# Reshaping a nanobody against usherin

Our starting design is a nanobody that sits against the strands of a fibronectin type-III domain of human usherin, using its framework as well as its CDR loops.

Target sequence: EVSPPDLWAVSATQMNVCWSPPTVQNGKITKYLVRYDNKESLAGQGLCLLVSHLQPYSQYNFSLVACTNGGCTASVSKSAWTMEALPE

Starting nanobody: QVKLQESGGGLVQPGGSLRLSCASSVPISSFKFMGWYRQAPGKQRELVAGILSSGGTSYADSVKGRFTISRDDAKNTVFLQMNSLTTEDTAVYYCNAVLKIGDDDYPYWGQGTQVTVSS

Co-folded model of the target and the binder:
Amino acid sequence: EVSPPDLWAVSATQMNVCWSPPTVQNGKITKYLVRYDNKESLAGQGLCLLVSHLQPYSQYNFSLVACTNGGCTASVSKSAWTMEALPE
Amino acid sequence: QVKLQESGGGLVQPGGSLRLSCASSVPISSFKFMGWYRQAPGKQRELVAGILSSGGTSYADSVKGRFTISRDDAKNTVFLQMNSLTTEDTAVYYCNAVLKIGDDDYPYWGQGTQVTVSS
């Protein structure tokens, strides 16, 4: 079972997505992916990914995918808001 | 009120080293995340290095093996040791700390410190 990532906004357009390795891995983790907005971003073997080019004051749902040579497991999603930007 | 104060920036030649410090007005054990970001002119801010309260660290690929993030809870300070600097490391470096209470995050930022790598 893969836990959802921790999320916090860095700016109006950027979200930091961080996690701990799964407690039960059933093998060696070969990669992590972050899913949001029907996209996947490769995080490699790292424990954080800074997701950029998001919209200000918008809610995004993120899930973590952890993979071994035996396959991949996705977490449930967790949501967070980006920061507000200056009005235009 | 949480305040973060960066120091250690400056002008350095390629191949040189700098050590950035970020002192916090509150215990850094309170933060779930502390990290260093940088922004060069005309570019988006990027995460350089981060350290989680669990002790896990993360680094941008461009700085792996050259930069080391560390924390000293007794001094309420996070450090970024930067070795083998190149002109591509020139940027304003920002300290960031995140206090997470329940589902809410409270990010705090320093004012930034300029690092300039040039001959």

Numbering is sequential along each chain, not an antibody scheme. Every structure and binding outcome here is predicted; none is measured.

The binder's F33 lies against target W8 and C18, and its V98 also meets W8. Framework Y37 and W109 rest on target V10, while binder L47 meets target L50. Binder K32 forms a salt bridge with target D6, and the backbone of R45 hydrogen-bonds to target Q14. Each variant is built on, and compared with, the best design so far, which we call the template.

## S58H

Q: Binder S58, in CDR2, only grazes target L47 and C48. If I introduce S58H, does binding go down?

A: No, predicted binding rises sharply. Histidine lies against both residues and hydrogen-bonds to their backbone, probably because its polar ring reaches where serine cannot. This becomes the template.

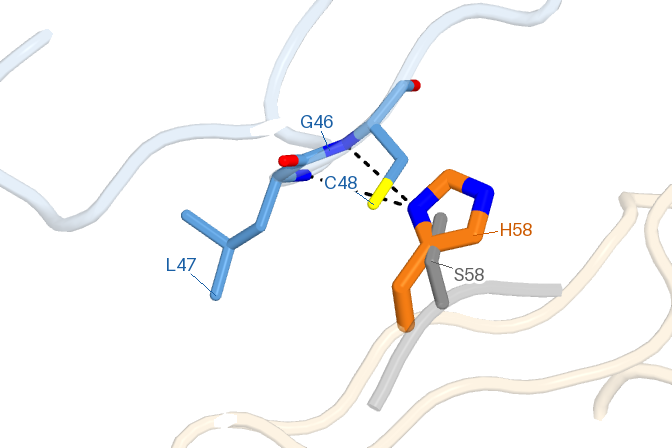
S58H beside target G46, L47 and C48, with the old side chain gray, the new one orange and target residues blue. The close-ups each come from a single predicted structure, whose polar contacts are dashed; the description keeps to bonds found in a majority of the models.

## T57M and N96L

Q: Binder T57 in CDR2 brushes target L47, and N96 in CDR3 brushes target W8. Is this binder improved by T57M and N96L?

A: It appears so; predicted binding improves. M57 remains peripheral, while L96 settles against W8. Hydrophobic contact with that ring is a plausible cause, though the changes are not tested separately. Both carry forward.

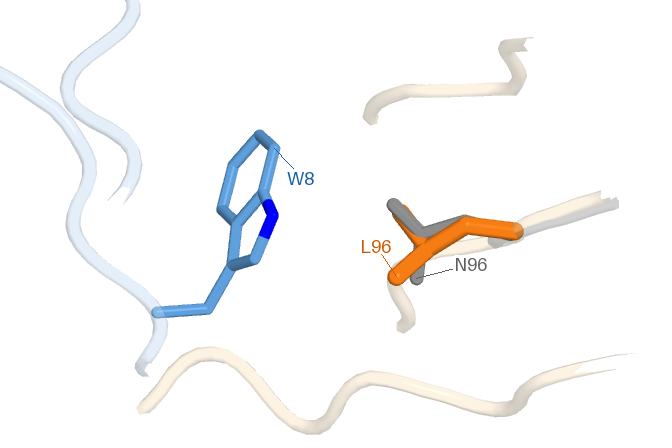
N96L beside target W8.

## F33Y

Q: Binder F33, in CDR1, now lies against target W8, C18 and C48. Does F33Y improve, impair or maintain binding?

A: It likely impairs it badly. Tyrosine keeps those neighbours, but binder L47 loses contact with target C48, and H58 loses its hydrogen bond there. The added hydroxyl may disturb a snug fit.

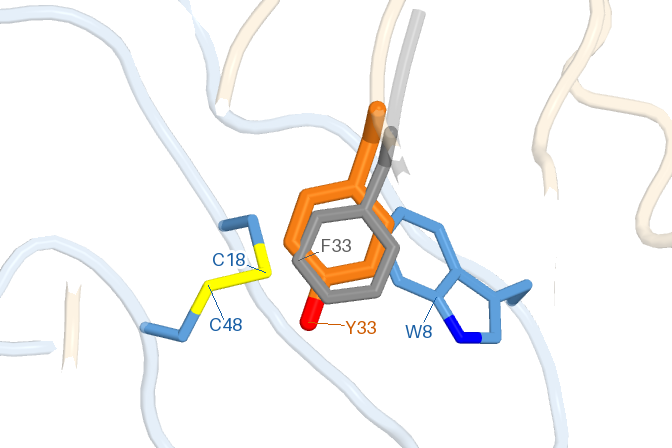
F33Y among target W8, C18 and C48.

## F33D

Q: Would F33D, replacing the ring that meets target W8, C18 and C48, give the target a stronger partner?

A: No, a far weaker one is predicted, with no dependable binding arrangement. A short, charged side chain presumably suits this nonpolar patch poorly.

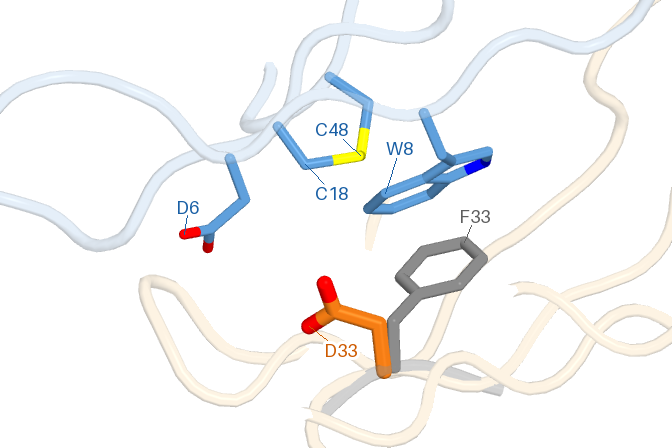
F33D overlaid on the template's pose, near target D6, W8, C18 and C48.

## F33L and H58W

Q: Binder F33 covers the patch around target W8, and H58 bonds to the backbone of target L47 and C48. If we make F33L and H58W, do we lose affinity?

A: Yes, predicted affinity falls steeply, and the complex cannot be placed reliably. Leucine may underfill its site or tryptophan may crowd its own; we cannot separate the two.

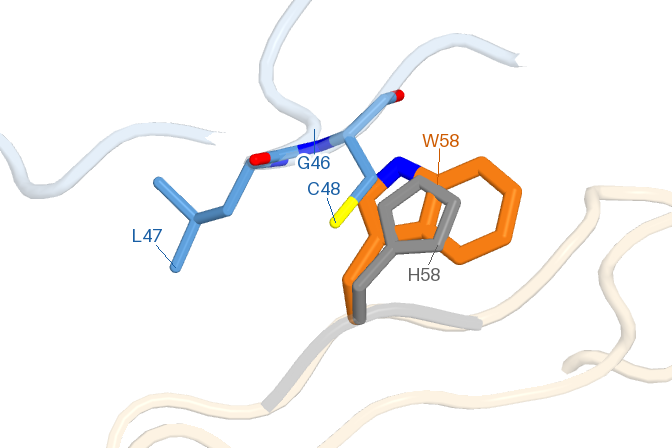
H58W overlaid on the template's pose, near target G46, L47 and C48.

## S54Q and H58M

Q: Binder S54, in CDR2, skims target S20, while H58 holds the backbone of target L47 and C48. With S54Q and H58M, does binding go down?

A: Yes, it is predicted to drop heavily, leaving the pose uncertain. Methionine cannot reproduce histidine's hydrogen bonds, a likely cost, although glutamine may contribute.

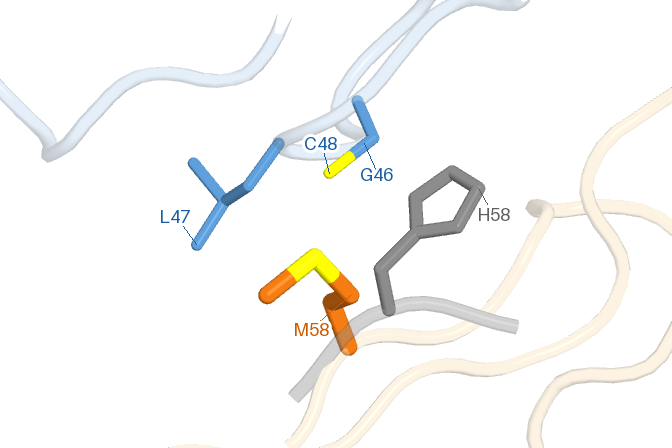
H58M near target G46, L47 and C48.

## F33R

Q: Binder F33 touches target W8, C18 and C48. Is the design improved by F33R?

A: It appears not; predicted binding is far worse, and no convincing pose emerges. Burying a positive charge against these residues is probably costly.

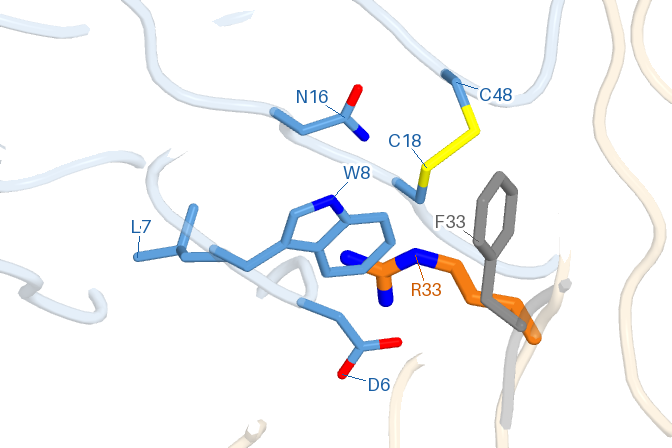
F33R overlaid on the template's pose, near target D6, L7, W8, N16, C18 and C48.

## S54N and L96R

Q: Binder S54 hardly reaches target S20, whereas L96 rests on target W8. What would you estimate for S54N with L96R?

A: They likely impair binding severely, and the model finds no trustworthy arrangement. Charge beside W8 is a reasonable suspect, but asparagine's share is unknown.

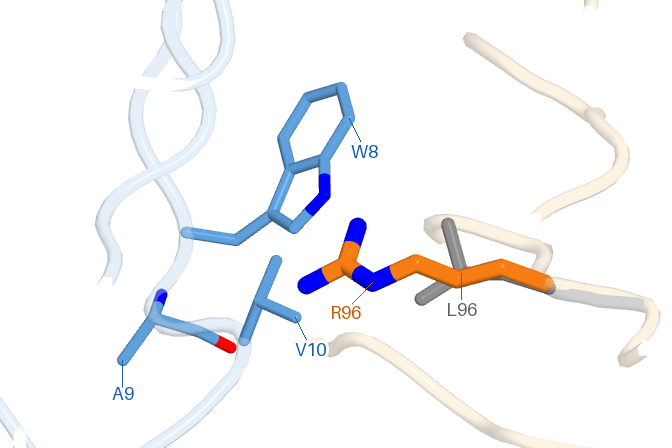
L96R overlaid on the template's pose, near target W8, A9 and V10.

## K100Y and P107Y

Q: In CDR3, binder K100 sits near the like-charged target K78, and P107 leans on target W8. Do K100Y and P107Y make a stronger partner?

A: No, a much weaker one is expected, with its placement unresolved. Any relief of repulsion may be outweighed by added bulk or by losing proline's hold on the loop's shape.

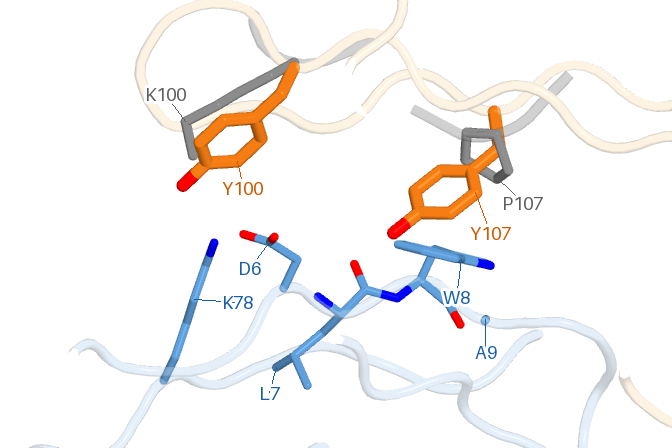
P107Y and K100Y overlaid on the template's pose, near target D6, L7, W8, A9 and K78.

## L52F and H58N

Q: In CDR2, binder L52 contacts target L47, and H58 bonds to the backbone of target L47 and C48. Do L52F and H58N cost us affinity?

A: Yes, predicted affinity falls. Yet asparagine preserves those hydrogen bonds, and phenylalanine adds contact with target C18 and C48. The contacts do not explain the loss.

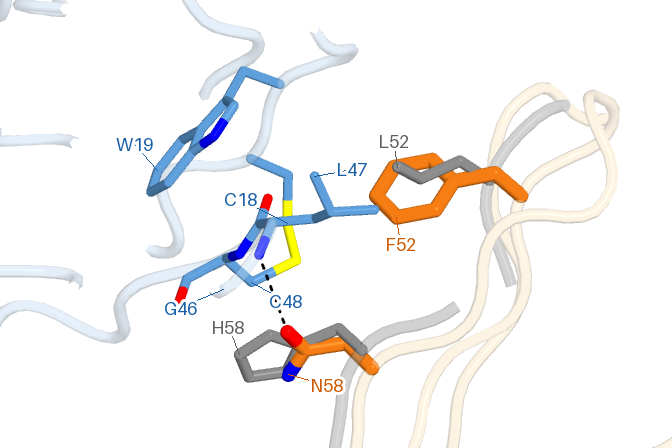
H58N and L52F beside target C18, W19, G46, L47 and C48.

## G56F and L96V

Q: Binder G56, in CDR2, grazes target L47, and L96 lies on target W8. If I introduce G56F and L96V, does binding go down?

A: No, it holds about steady in the prediction. Phenylalanine meets target P21 and L47, and binder S54 gains a hydrogen bond to target S20, but the shorter valine loses steady contact. Gain and loss may cancel. The template stays.

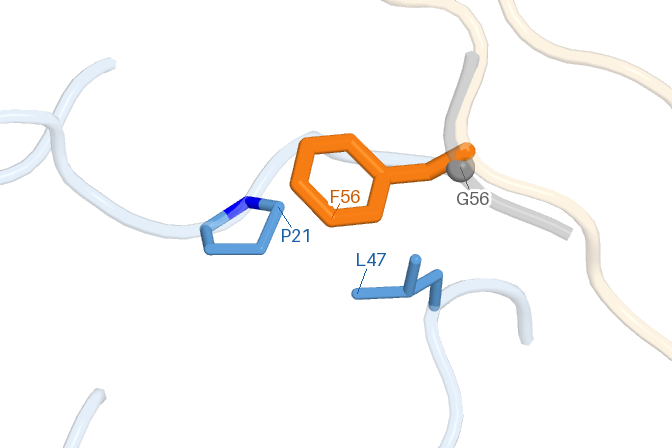
G56F beside target P21 and L47.

## F33Y and L52Y

Q: Binder F33 meets target W8, C18 and C48, and L52 meets target L47. Is this binder improved by F33Y with L52Y?

A: It appears not; predicted binding worsens, though less than with F33Y alone. Y33 keeps its neighbours, and Y52 hydrogen-bonds to target D6 and the backbone of C18 and W19. H58, however, loses its backbone bonds, so the new ones may only partly compensate.

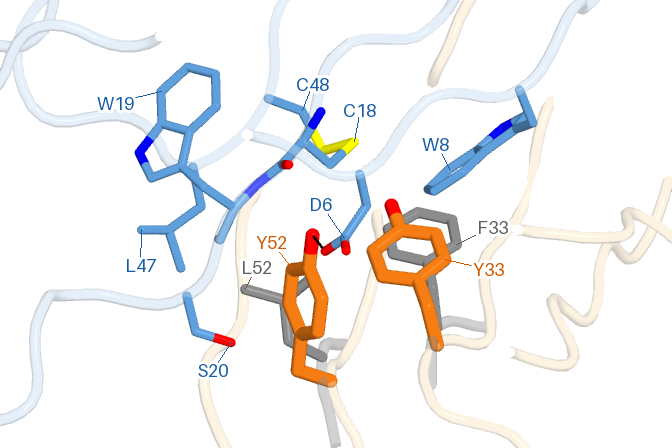
L52Y and F33Y among target D6, W8, C18, W19, S20, L47 and C48.

## D105S

Q: Binder D105, in CDR3, forms a salt bridge with target K78 and bonds to the backbone of target L7, while pressing against the like-charged D6. Does D105S improve, impair or maintain binding?

A: It likely improves it. Serine gives up those contacts and rests on target W8, while binder K100 replaces K32 in packing against D6. Removing repulsion between the acids seems worth more than the lost bonds. This becomes the template.

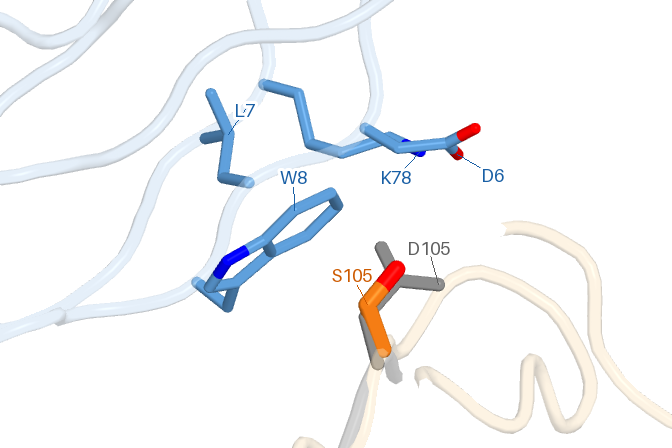
D105S near target D6, L7, W8 and K78.

## F33M

Q: Binder F33 still contacts target W8, C18 and C48. Does F33M give the target a stronger partner?

A: No, a far weaker one is predicted. Methionine keeps W8 and C18 but misses C48, and binder K32 loses its salt bridge to target D6. Flat shape seems to matter here as well as hydrophobicity.

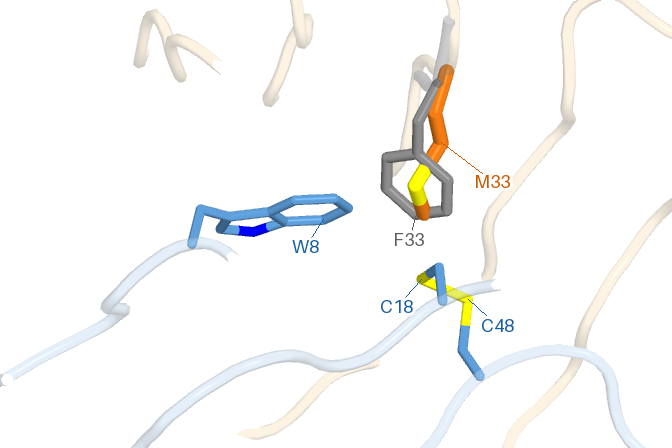
F33M near target W8, C18 and C48.

## D103L

Q: Binder D103, in CDR3, hydrogen-bonds through its backbone to target K78. If we make D103L, do we lose affinity?

A: No, predicted affinity is essentially kept. The bond survives, presumably because it needs no particular side chain. The template retains D103.

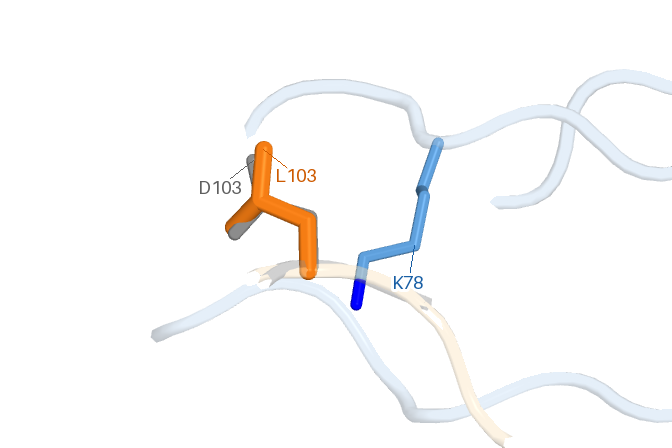
D103L beside target K78.

## S105Y

Q: Binder S105 rests on target W8. If I introduce S105Y, does binding go down?

A: No, predicted binding stays about level. Tyrosine hydrogen-bonds to target D6 and K78 and lies against D6, L7 and W8. Among other shifts, binder K100 loses its salt bridge to D6 and F33 loses target C48, perhaps offsetting the gains. We keep serine.

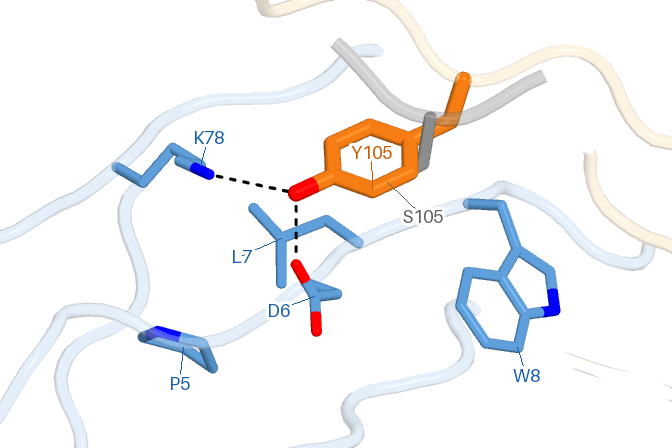
S105Y near target P5, D6, L7, W8 and K78.

## H58L

Q: Binder H58 touches target C48 and bonds to the backbone of target L47 and C48. Is this binder improved by H58L?

A: It appears not; predicted binding worsens greatly. Leucine still touches C48 but makes neither hydrogen bond, and binder Y37 loses contact with target N16. Those backbone bonds probably account for much of histidine's value.

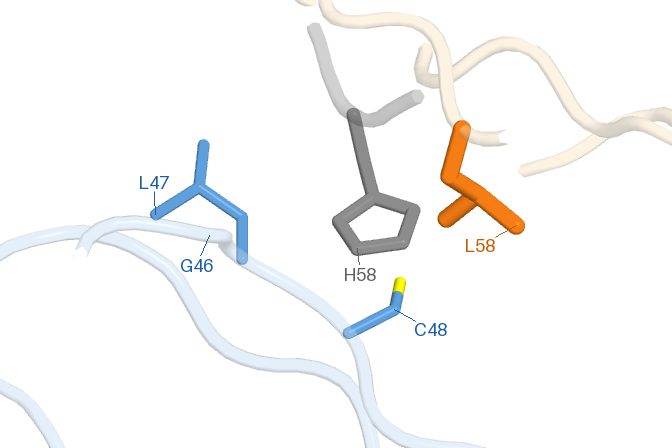
H58L beside target G46, L47 and C48.

## What this target wants

The best design carries T57M, S58H, N96L and D105S, and is predicted to bind far better than the start.

Final nanobody: QVKLQESGGGLVQPGGSLRLSCASSVPISSFKFMGWYRQAPGKQRELVAGILSSGGMHYADSVKGRFTISRDDAKNTVFLQMNSLTTEDTAVYYCLAVLKIGDDSYPYWGQGTQVTVSS

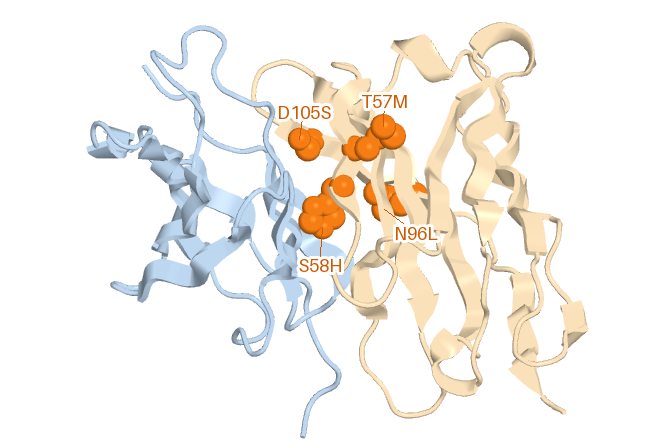
The final complex, with the target pale blue, the binder pale orange and side chains that differ from the start as orange spheres.

The predictions favor a hydrophobic surround for target W8, built from binder F33, L96, V98 and P107. Position 33 is especially particular: every variant replacing its phenylalanine fares worse. At binder 58 they favor histidine, whose polar ring reaches the backbone of target L47 and C48.

Near target D6, they favor a neutral residue at binder 105, where serine and tyrosine fare alike, with K32 and K100 supplying salt bridges in the final design. Framework Y37, R45 and W109 cover target V10, and binder L47 covers target C48 and L50, although these positions go untested. Binder 103 accepts either aspartate or leucine.

The predictions argue against charge at binder 33, and possibly 96, a nonpolar side chain at 58, and an acid at 105. They also caution against adding contacts that displace those already holding the interface together.